Fitting a helical minibinder to a Corynebacterium protein

A phenylalanine sits among the strands of this target, a putative bacterial sensory transduction regulator from Corynebacterium, with hydrophobic side chains and acids for neighbours. The binder is an 81-residue helical miniprotein. Nothing here has been tested at the bench: structures and changes in binding alike are computed.

The target sequence is MSTEFPLVTPERLTHILAGYGVVPEIDGDYLAAELDGLFLLMQIQAPQVMRMAVIRENVPIAAERFPELEAWSGFSNRMSMFGKTVVGSDADSGVFVRRDCAFPIRNGASDEQLQEWIDAGFESAFELFDALRFDLNLP

The starting binder is EPKMSRKGRLKFNLLVWIFDQLAEEIENGEDKEEVEEEVLEAIEKIKKMLKKYEDDGNEEIKEKLEDMLEKFEELLEKVRQ

This is the structural model for those sequences.
């Protein structure tokens, strides 16, 4: 058994997220947080996977254009080798876009690896949000 | 109508994310017994949330949680098929 890669735990993730200025709520193997108009969701699906989702609400797109957004999300999902795009709408969130990612943790992870994966998850979400704005001509 | 608080929206977004994951696992034919247990846990969470918000008088939050409960109950029926 290797001690080079400690187990991933909610406590370790909470410590790392503090470096981003984020304080999560912990609910079992889930963590949930708000930051800068976004929601961050994480799950430790032990022992194999850490899941991460970043949600942008109130996308400034007219409701009549929602079918365009759905088509765009389908294209995004067909072209992506990593991560998943989900779109939807409701009265509280308006139009929303969610970017889902997953990272392998079967053999544990160093703090540096966790930071790199969380950075990658955020980067993936921001790139998706920028592509959305550009491709659909949003402000 | 009153809007869900930011804390409520966080919990609701978490429930939606859990639903999407479990629905996918059922569709992919993953371990039905394990998935069923997770669906039942989510149902219990929603029921606890309904009790917690019962005194707030916020009917929109209650309606959204009841809709979510119905979705998970339908998912439970699917996993038991």

The binder lays its first helix across the target's strands, around that phenylalanine, F39. Every mutation is in the binder, and each variant is built on and compared with the baseline, the best design up to that point.

Does making N13→L and E34→K sacrifice binding strength? No, predicted strength improves. In the first helix, N13 touches the target's I55 and hydrogen-bonds to its E57. Leucine gives up that bond but nestles against F39, I55 and F96, a greasy patch that should suit a hydrocarbon better than an amide. The binder's new K34, in the second helix, only grazes the target's A46, so leucine is the likelier cause. Both mutations enter the baseline.

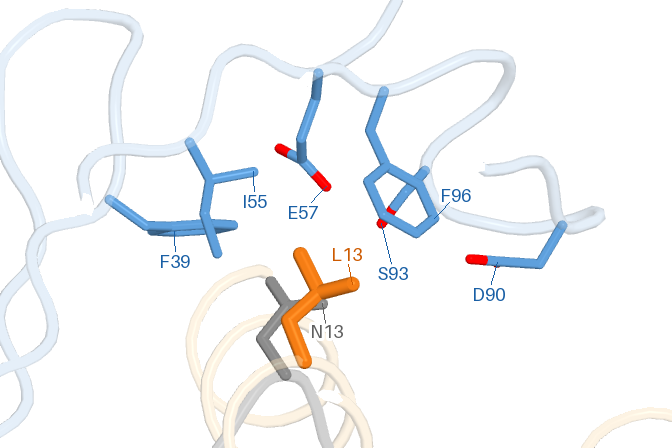
N13→L beside the target's F39, I55, E57 and F96, with the old side chain gray, the new one orange and target residues blue. The close-ups each come from a single predicted structure, whose polar contacts are dashed; the description keeps to bonds found in a majority of the models.

Where does a variant with L13→I and E25→D stand against the baseline? Far behind in predicted binding. Isoleucine keeps the target's F39 and picks up L41, but loses I55 and F96. It branches closer to the backbone than leucine does, which may spoil the fit despite equal size. The shorter aspartate at binder position 25 also drops a hydrogen bond to the target's Q45. The baseline stays.

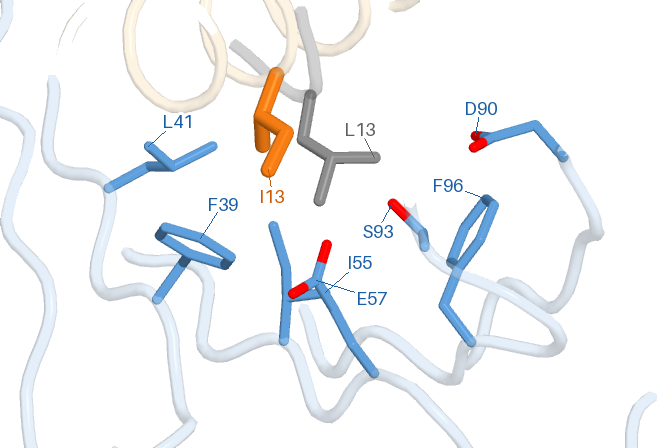
L13→I with the target's F39, L41, I55 and F96.

Suppose R6→Q and L13→R are introduced. What happens to binding? It is predicted to weaken sharply. R6, early in the first helix, forms a salt bridge with the target's E34 and hydrogen-bonds to the backbone of L35 and L38; glutamine merely brushes E34. Arginine at 13 finds the target's E57 and S93 but abandons I55 and F96, suggesting that polar contacts are a poor trade for that packing. Neither mutation is kept.

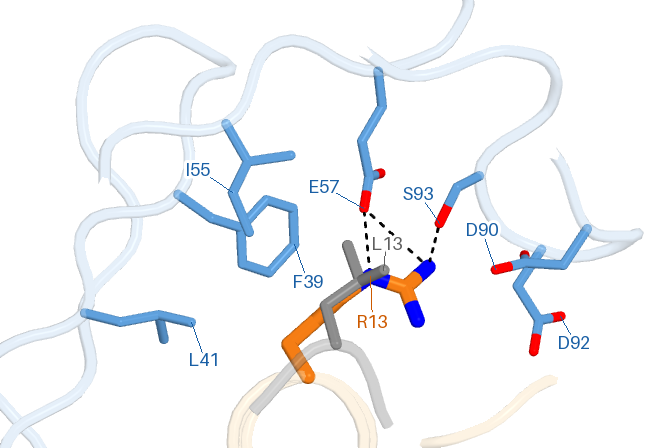
L13→R with the target's F39, I55, E57 and S93.

Do R9→T and Q21→T cost binding strength? No, predicted strength is preserved. Threonine at 9 retains only the target's F39, losing the salt bridge to E57, but the binder's R6 now pairs with that acid and may compensate. Farther along the helix, threonine at 21 still rests on the target's R51 without the hydrogen bond to Q43. A tie leaves the baseline unchanged.

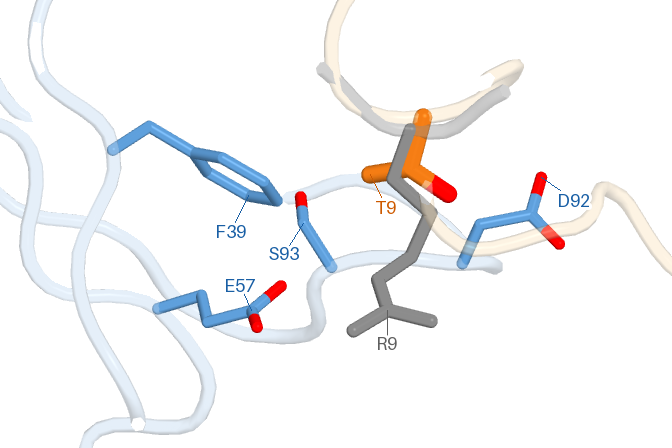
R9→T with the target's F39, E57, D92 and S93.

How does a variant carrying R6→K and Q21→H compare? Its modelled binding is level with the baseline. Lysine lies against the target's E34 and F39 without arginine's salt bridge or backbone hydrogen bonds. Histidine keeps the target's R51 and switches its hydrogen bond from Q43 to Q45. Both positions appear to have some latitude, and the baseline stands.

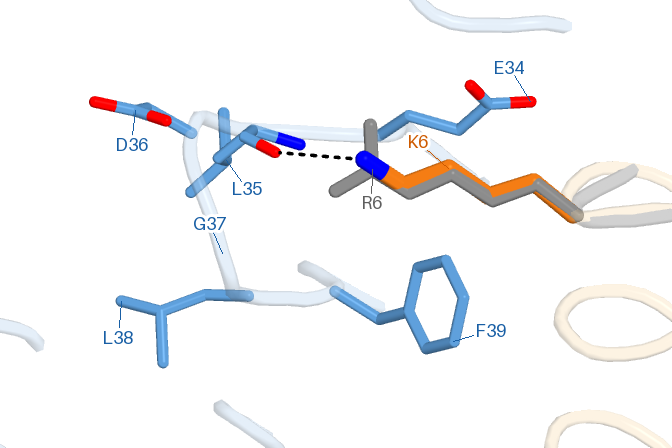
R6→K with the target's E34, L35, L38 and F39.

What if L10→V and E25→K are made together? Predicted binding falls steeply. L10 in the first helix spans the target's A32, A33 and F39, whereas valine reaches only F39 and probably leaves the small alanines uncovered. Lysine at binder position 25 loses the hydrogen bond to the target's Q45, so the blame cannot be assigned to one change. Both are discarded.

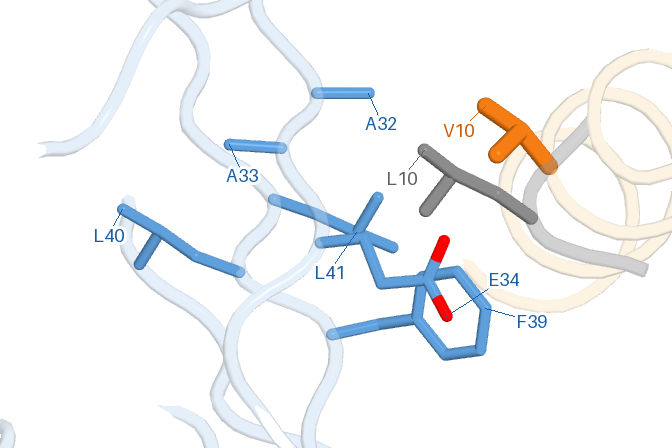
L10→V with the target's A32, A33 and F39.

Is binding strength sacrificed by M4→Y, K7→H and R9→Y? Yes, the prediction is weaker. M4, in the loop before the first helix, rests on the target's D92 and hydrogen-bonds to it through the backbone; tyrosine makes no lasting contact. Positions 7 and 9 exchange salt bridges for hydrogen bonds with the target's E25 and E57, respectively. The binder's L13 also slips off I55, hinting that the helix sits differently. The baseline holds.

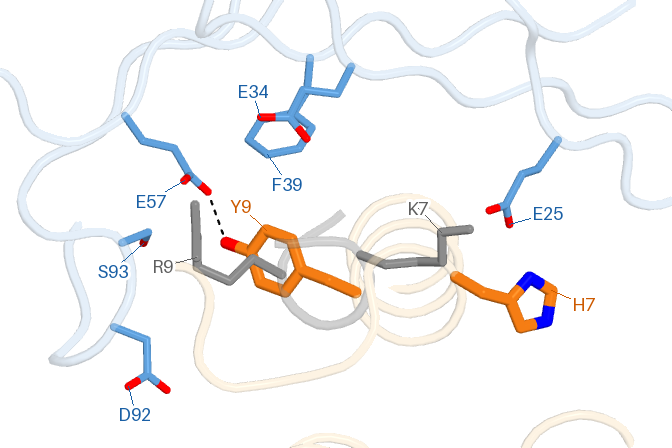
R9→Y and K7→H with the target's E25, F39 and E57.

Where do L10→Y, Q21→G and K64→S leave the binder? Far behind the baseline in computed binding. Tyrosine touches the target's A32 and F39 but loses A33. Glycine has no side chain to lay on the target's R51 and tends to destabilize helices. In the third helix, serine removes K64's salt bridges to the target's D90 and D92. Any of these could contribute, and none is carried forward.

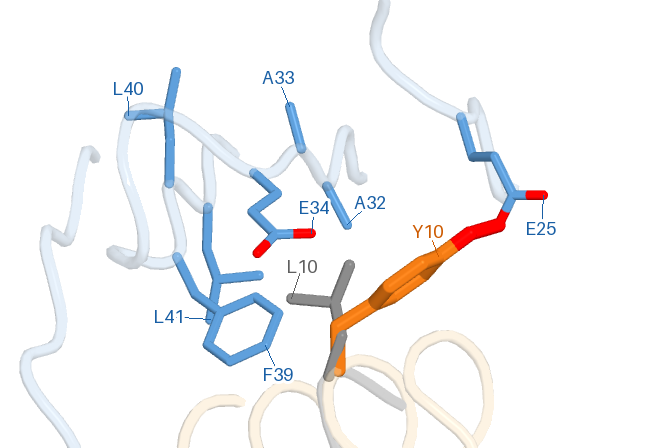
L10→Y with the target's A32, A33 and F39.

Suppose the mutations are L10→R, E41→K and I61→A. What becomes of binding? Probably little changes, according to the prediction. Arginine leaves the target's A32 and A33 but keeps F39 and forms salt bridges with E34 and E57. Its flexible stem and charged tip plausibly replace what leucine supplied. Binder positions 41 and 61, in the second and third helices, make no sustained target contact before or after. The baseline is retained.

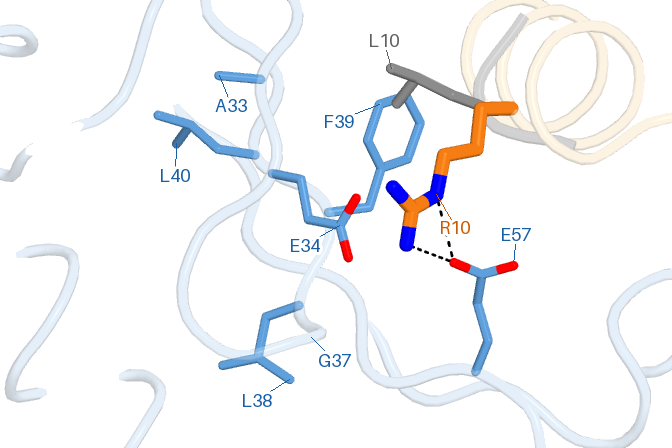
L10→R with the target's E34, F39 and E57.

Do M4→A and L10→F give up binding strength? Yes, a great deal of it in the prediction. Alanine loses M4's hold on the target's D92. Phenylalanine keeps all of leucine's partners and adds the target's E34, yet the binder's R6 loses packing on E34 and F39. The rigid ring may crowd its neighbour, so touching more residues need not mean fitting better. The variant is dropped.

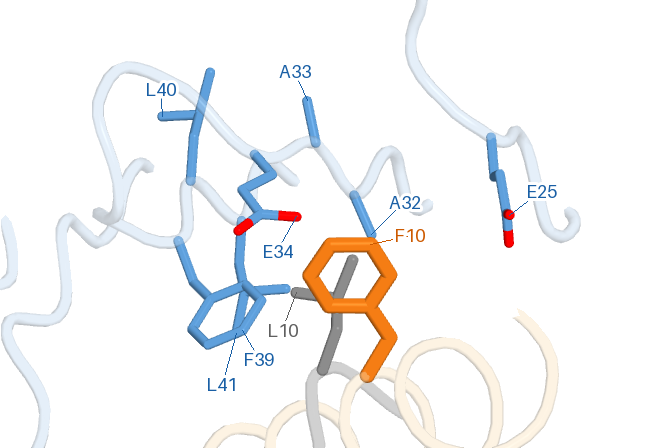
L10→F with the target's A32, A33, E34 and F39.

How does the combination L10→Y, F12→V and E24→Q fare against the baseline? It trails in predicted binding. This time tyrosine covers the target's E25, A32, A33 and F39 and hydrogen-bonds to the backbone of E34, but the binder's M4 comes away from D92. Binder positions 12 and 24 had only glancing contacts to lose. The recurring ring at position 10 is the natural suspect, though it never appears alone. Nothing is adopted.

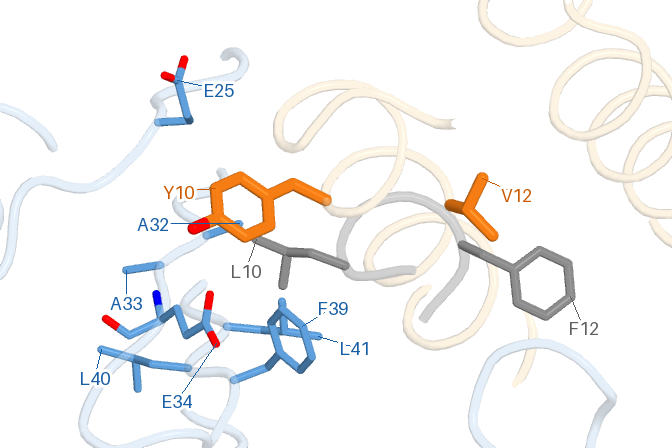
L10→Y and F12→V with the target's E25, A32, A33, E34 and F39.

What would R6→K with K45→N do to binding? It is expected to weaken. Lysine at 6 again touches the target's E34 and F39, while asparagine removes the salt bridge from the binder's second helix to the target's D27. Since R6→K was tolerated earlier in different company, losing K45 is the more likely cause. The baseline keeps both original residues.

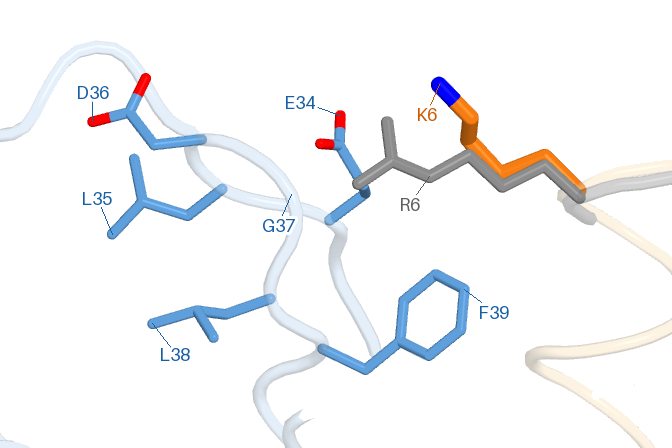
R6→K with the target's E34, L35, L38 and F39.

Do R6→Q, K7→Q and E25→D sacrifice strength? No, computed binding is about the same. Glutamine at 6 lies on the target's E34 and F39, glutamine at 7 hydrogen-bonds to the target's E25 in place of a salt bridge, and aspartate at 25 scarcely reaches Q45. These polar links seem dispensable here, which points to position 13 as the main trouble when E25→D and R6→Q accompanied mutations there. The baseline is unchanged.

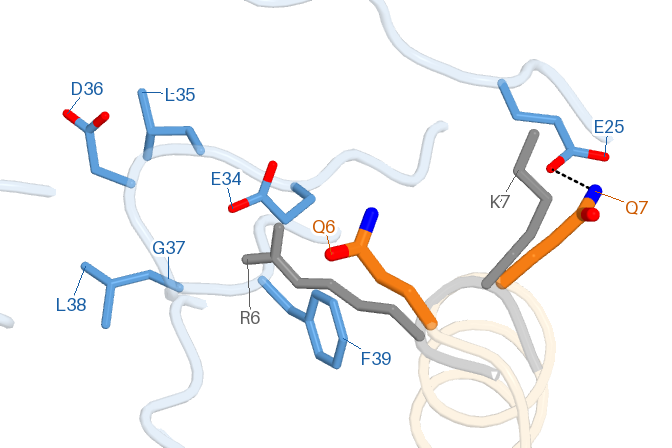
R6→Q and K7→Q with the target's E25, E34 and F39.

Where does a variant with R6→Q, L10→R and E25→D stand? Level with the baseline in predicted binding. Glutamine largely withdraws from the target's E34, and aspartate from its Q45, while arginine at 10 again lies on F39 and bridges to E34 and E57. Evidently this acidic edge can be reached from more than one binder position. With no gain, the baseline stays.

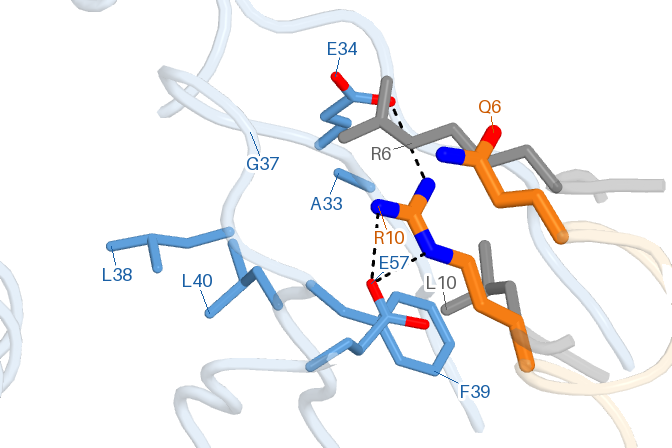
L10→R and R6→Q with the target's E34, F39 and E57.

Suppose E1→S, R6→Q and W17→F go in. What happens to binding? The model predicts a large loss. W17, midway along the first helix, contacts the target's Y30, L41, M42, Q43, R51, M52, A53 and R98 and hydrogen-bonds to D100. The smaller phenylalanine keeps only Y30, L41, A53 and R98 and has no ring NH to donate. Binder position 1 stays clear of the target, and R6→Q, here touching only E34, has been tolerated before, so the missing tryptophan is the probable cause. All three are rejected.

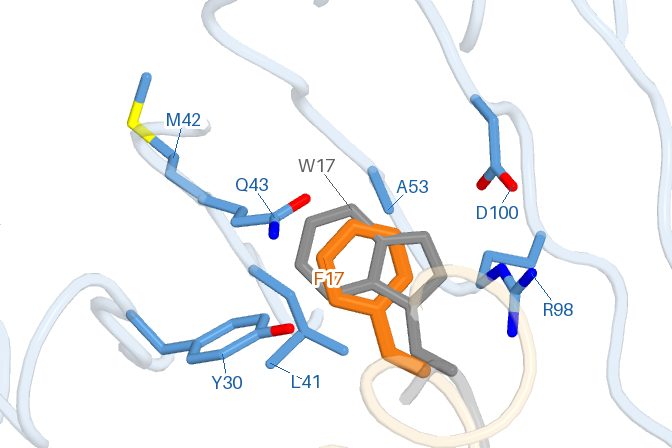
W17→F with the target's Y30, L41, M42, Q43, A53, R98 and D100.

Does the set L14→K, I18→V and I61→A cost binding strength? No, modelled strength improves. Like leucine, lysine at 14 lies against the target's Y30 and L41, but its charged tip adds a salt bridge to D27. One helical turn on, valine keeps isoleucine's contact with Y30, and position 61 remains off the interface. The salt bridge is an appealing explanation, though no variant isolates it. All three join the baseline.

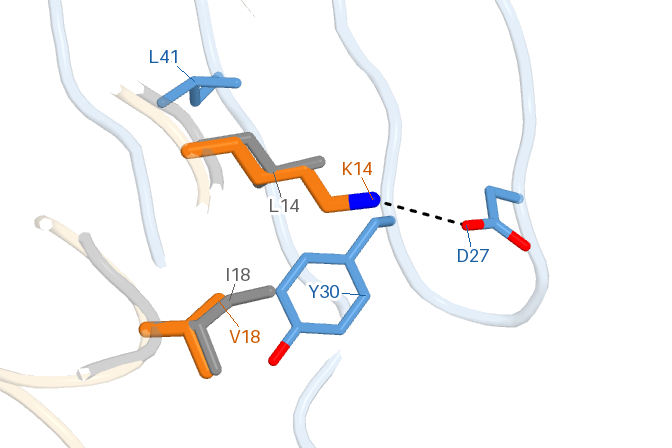
L14→K and I18→V with the target's D27, Y30 and L41.

How do W17→F, E30→F and E38→H compare with this baseline? They fall far behind in predicted binding. Phenylalanine at 17 again loses the target's M42, Q43, R51 and M52, and the binder's K14 comes off Y30. Binder positions 30, in a loop, and 38, in the second helix, newly touch the target's Q45 and graze its D29, respectively, which apparently cannot offset the smaller ring. The baseline stays.

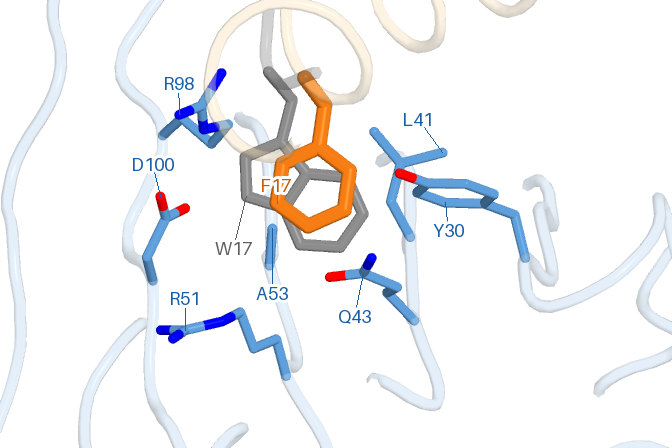
W17→F with the target's Y30, L41, Q43, R51, A53 and R98.

The best design overall carries N13→L, E34→K, L14→K, I18→V and I61→A. It is predicted to bind far better than the start, with a confidently modelled interface.

Its sequence is EPKMSRKGRLKFLKLVWVFDQLAEEIENGEDKEKVEEEVLEAIEKIKKMLKKYEDDGNEEAKEKLEDMLEKFEELLEKVRQ

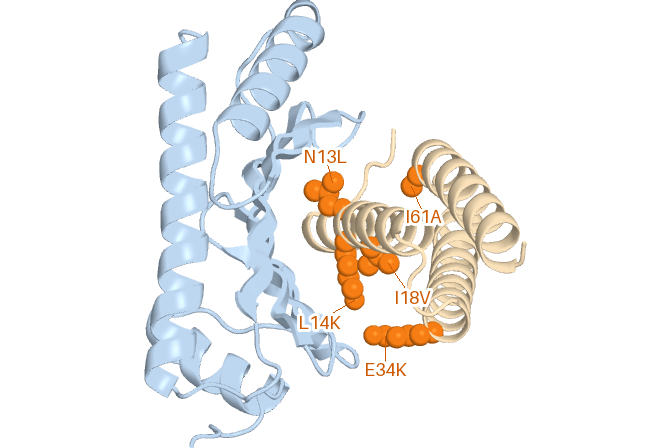
The final complex, with the target pale blue, the binder pale orange and side chains that differ from the start as orange spheres.

For this target, the predictions favor a helix anchored by tryptophan at 17, filling the broad site around the target's Y30, L41 and R51, and leucine at 13, against F39, I55 and F96. Position 10 suits leucine over the target's A32, A33 and F39, or arginine reaching the nearby acids. Lysine at 14 combines packing with a charge for the target's D27. The binder's M4, K45 and K64 seem worth keeping for their links to the target's aspartates, although each was changed only alongside other mutations. Positions 6, 7, 9, 21 and 25 accept some polar replacements. The predictions argue against shrinking the ring at 17, isoleucine or arginine at 13, valine or an aromatic at 10 and, less certainly, glycine at 21.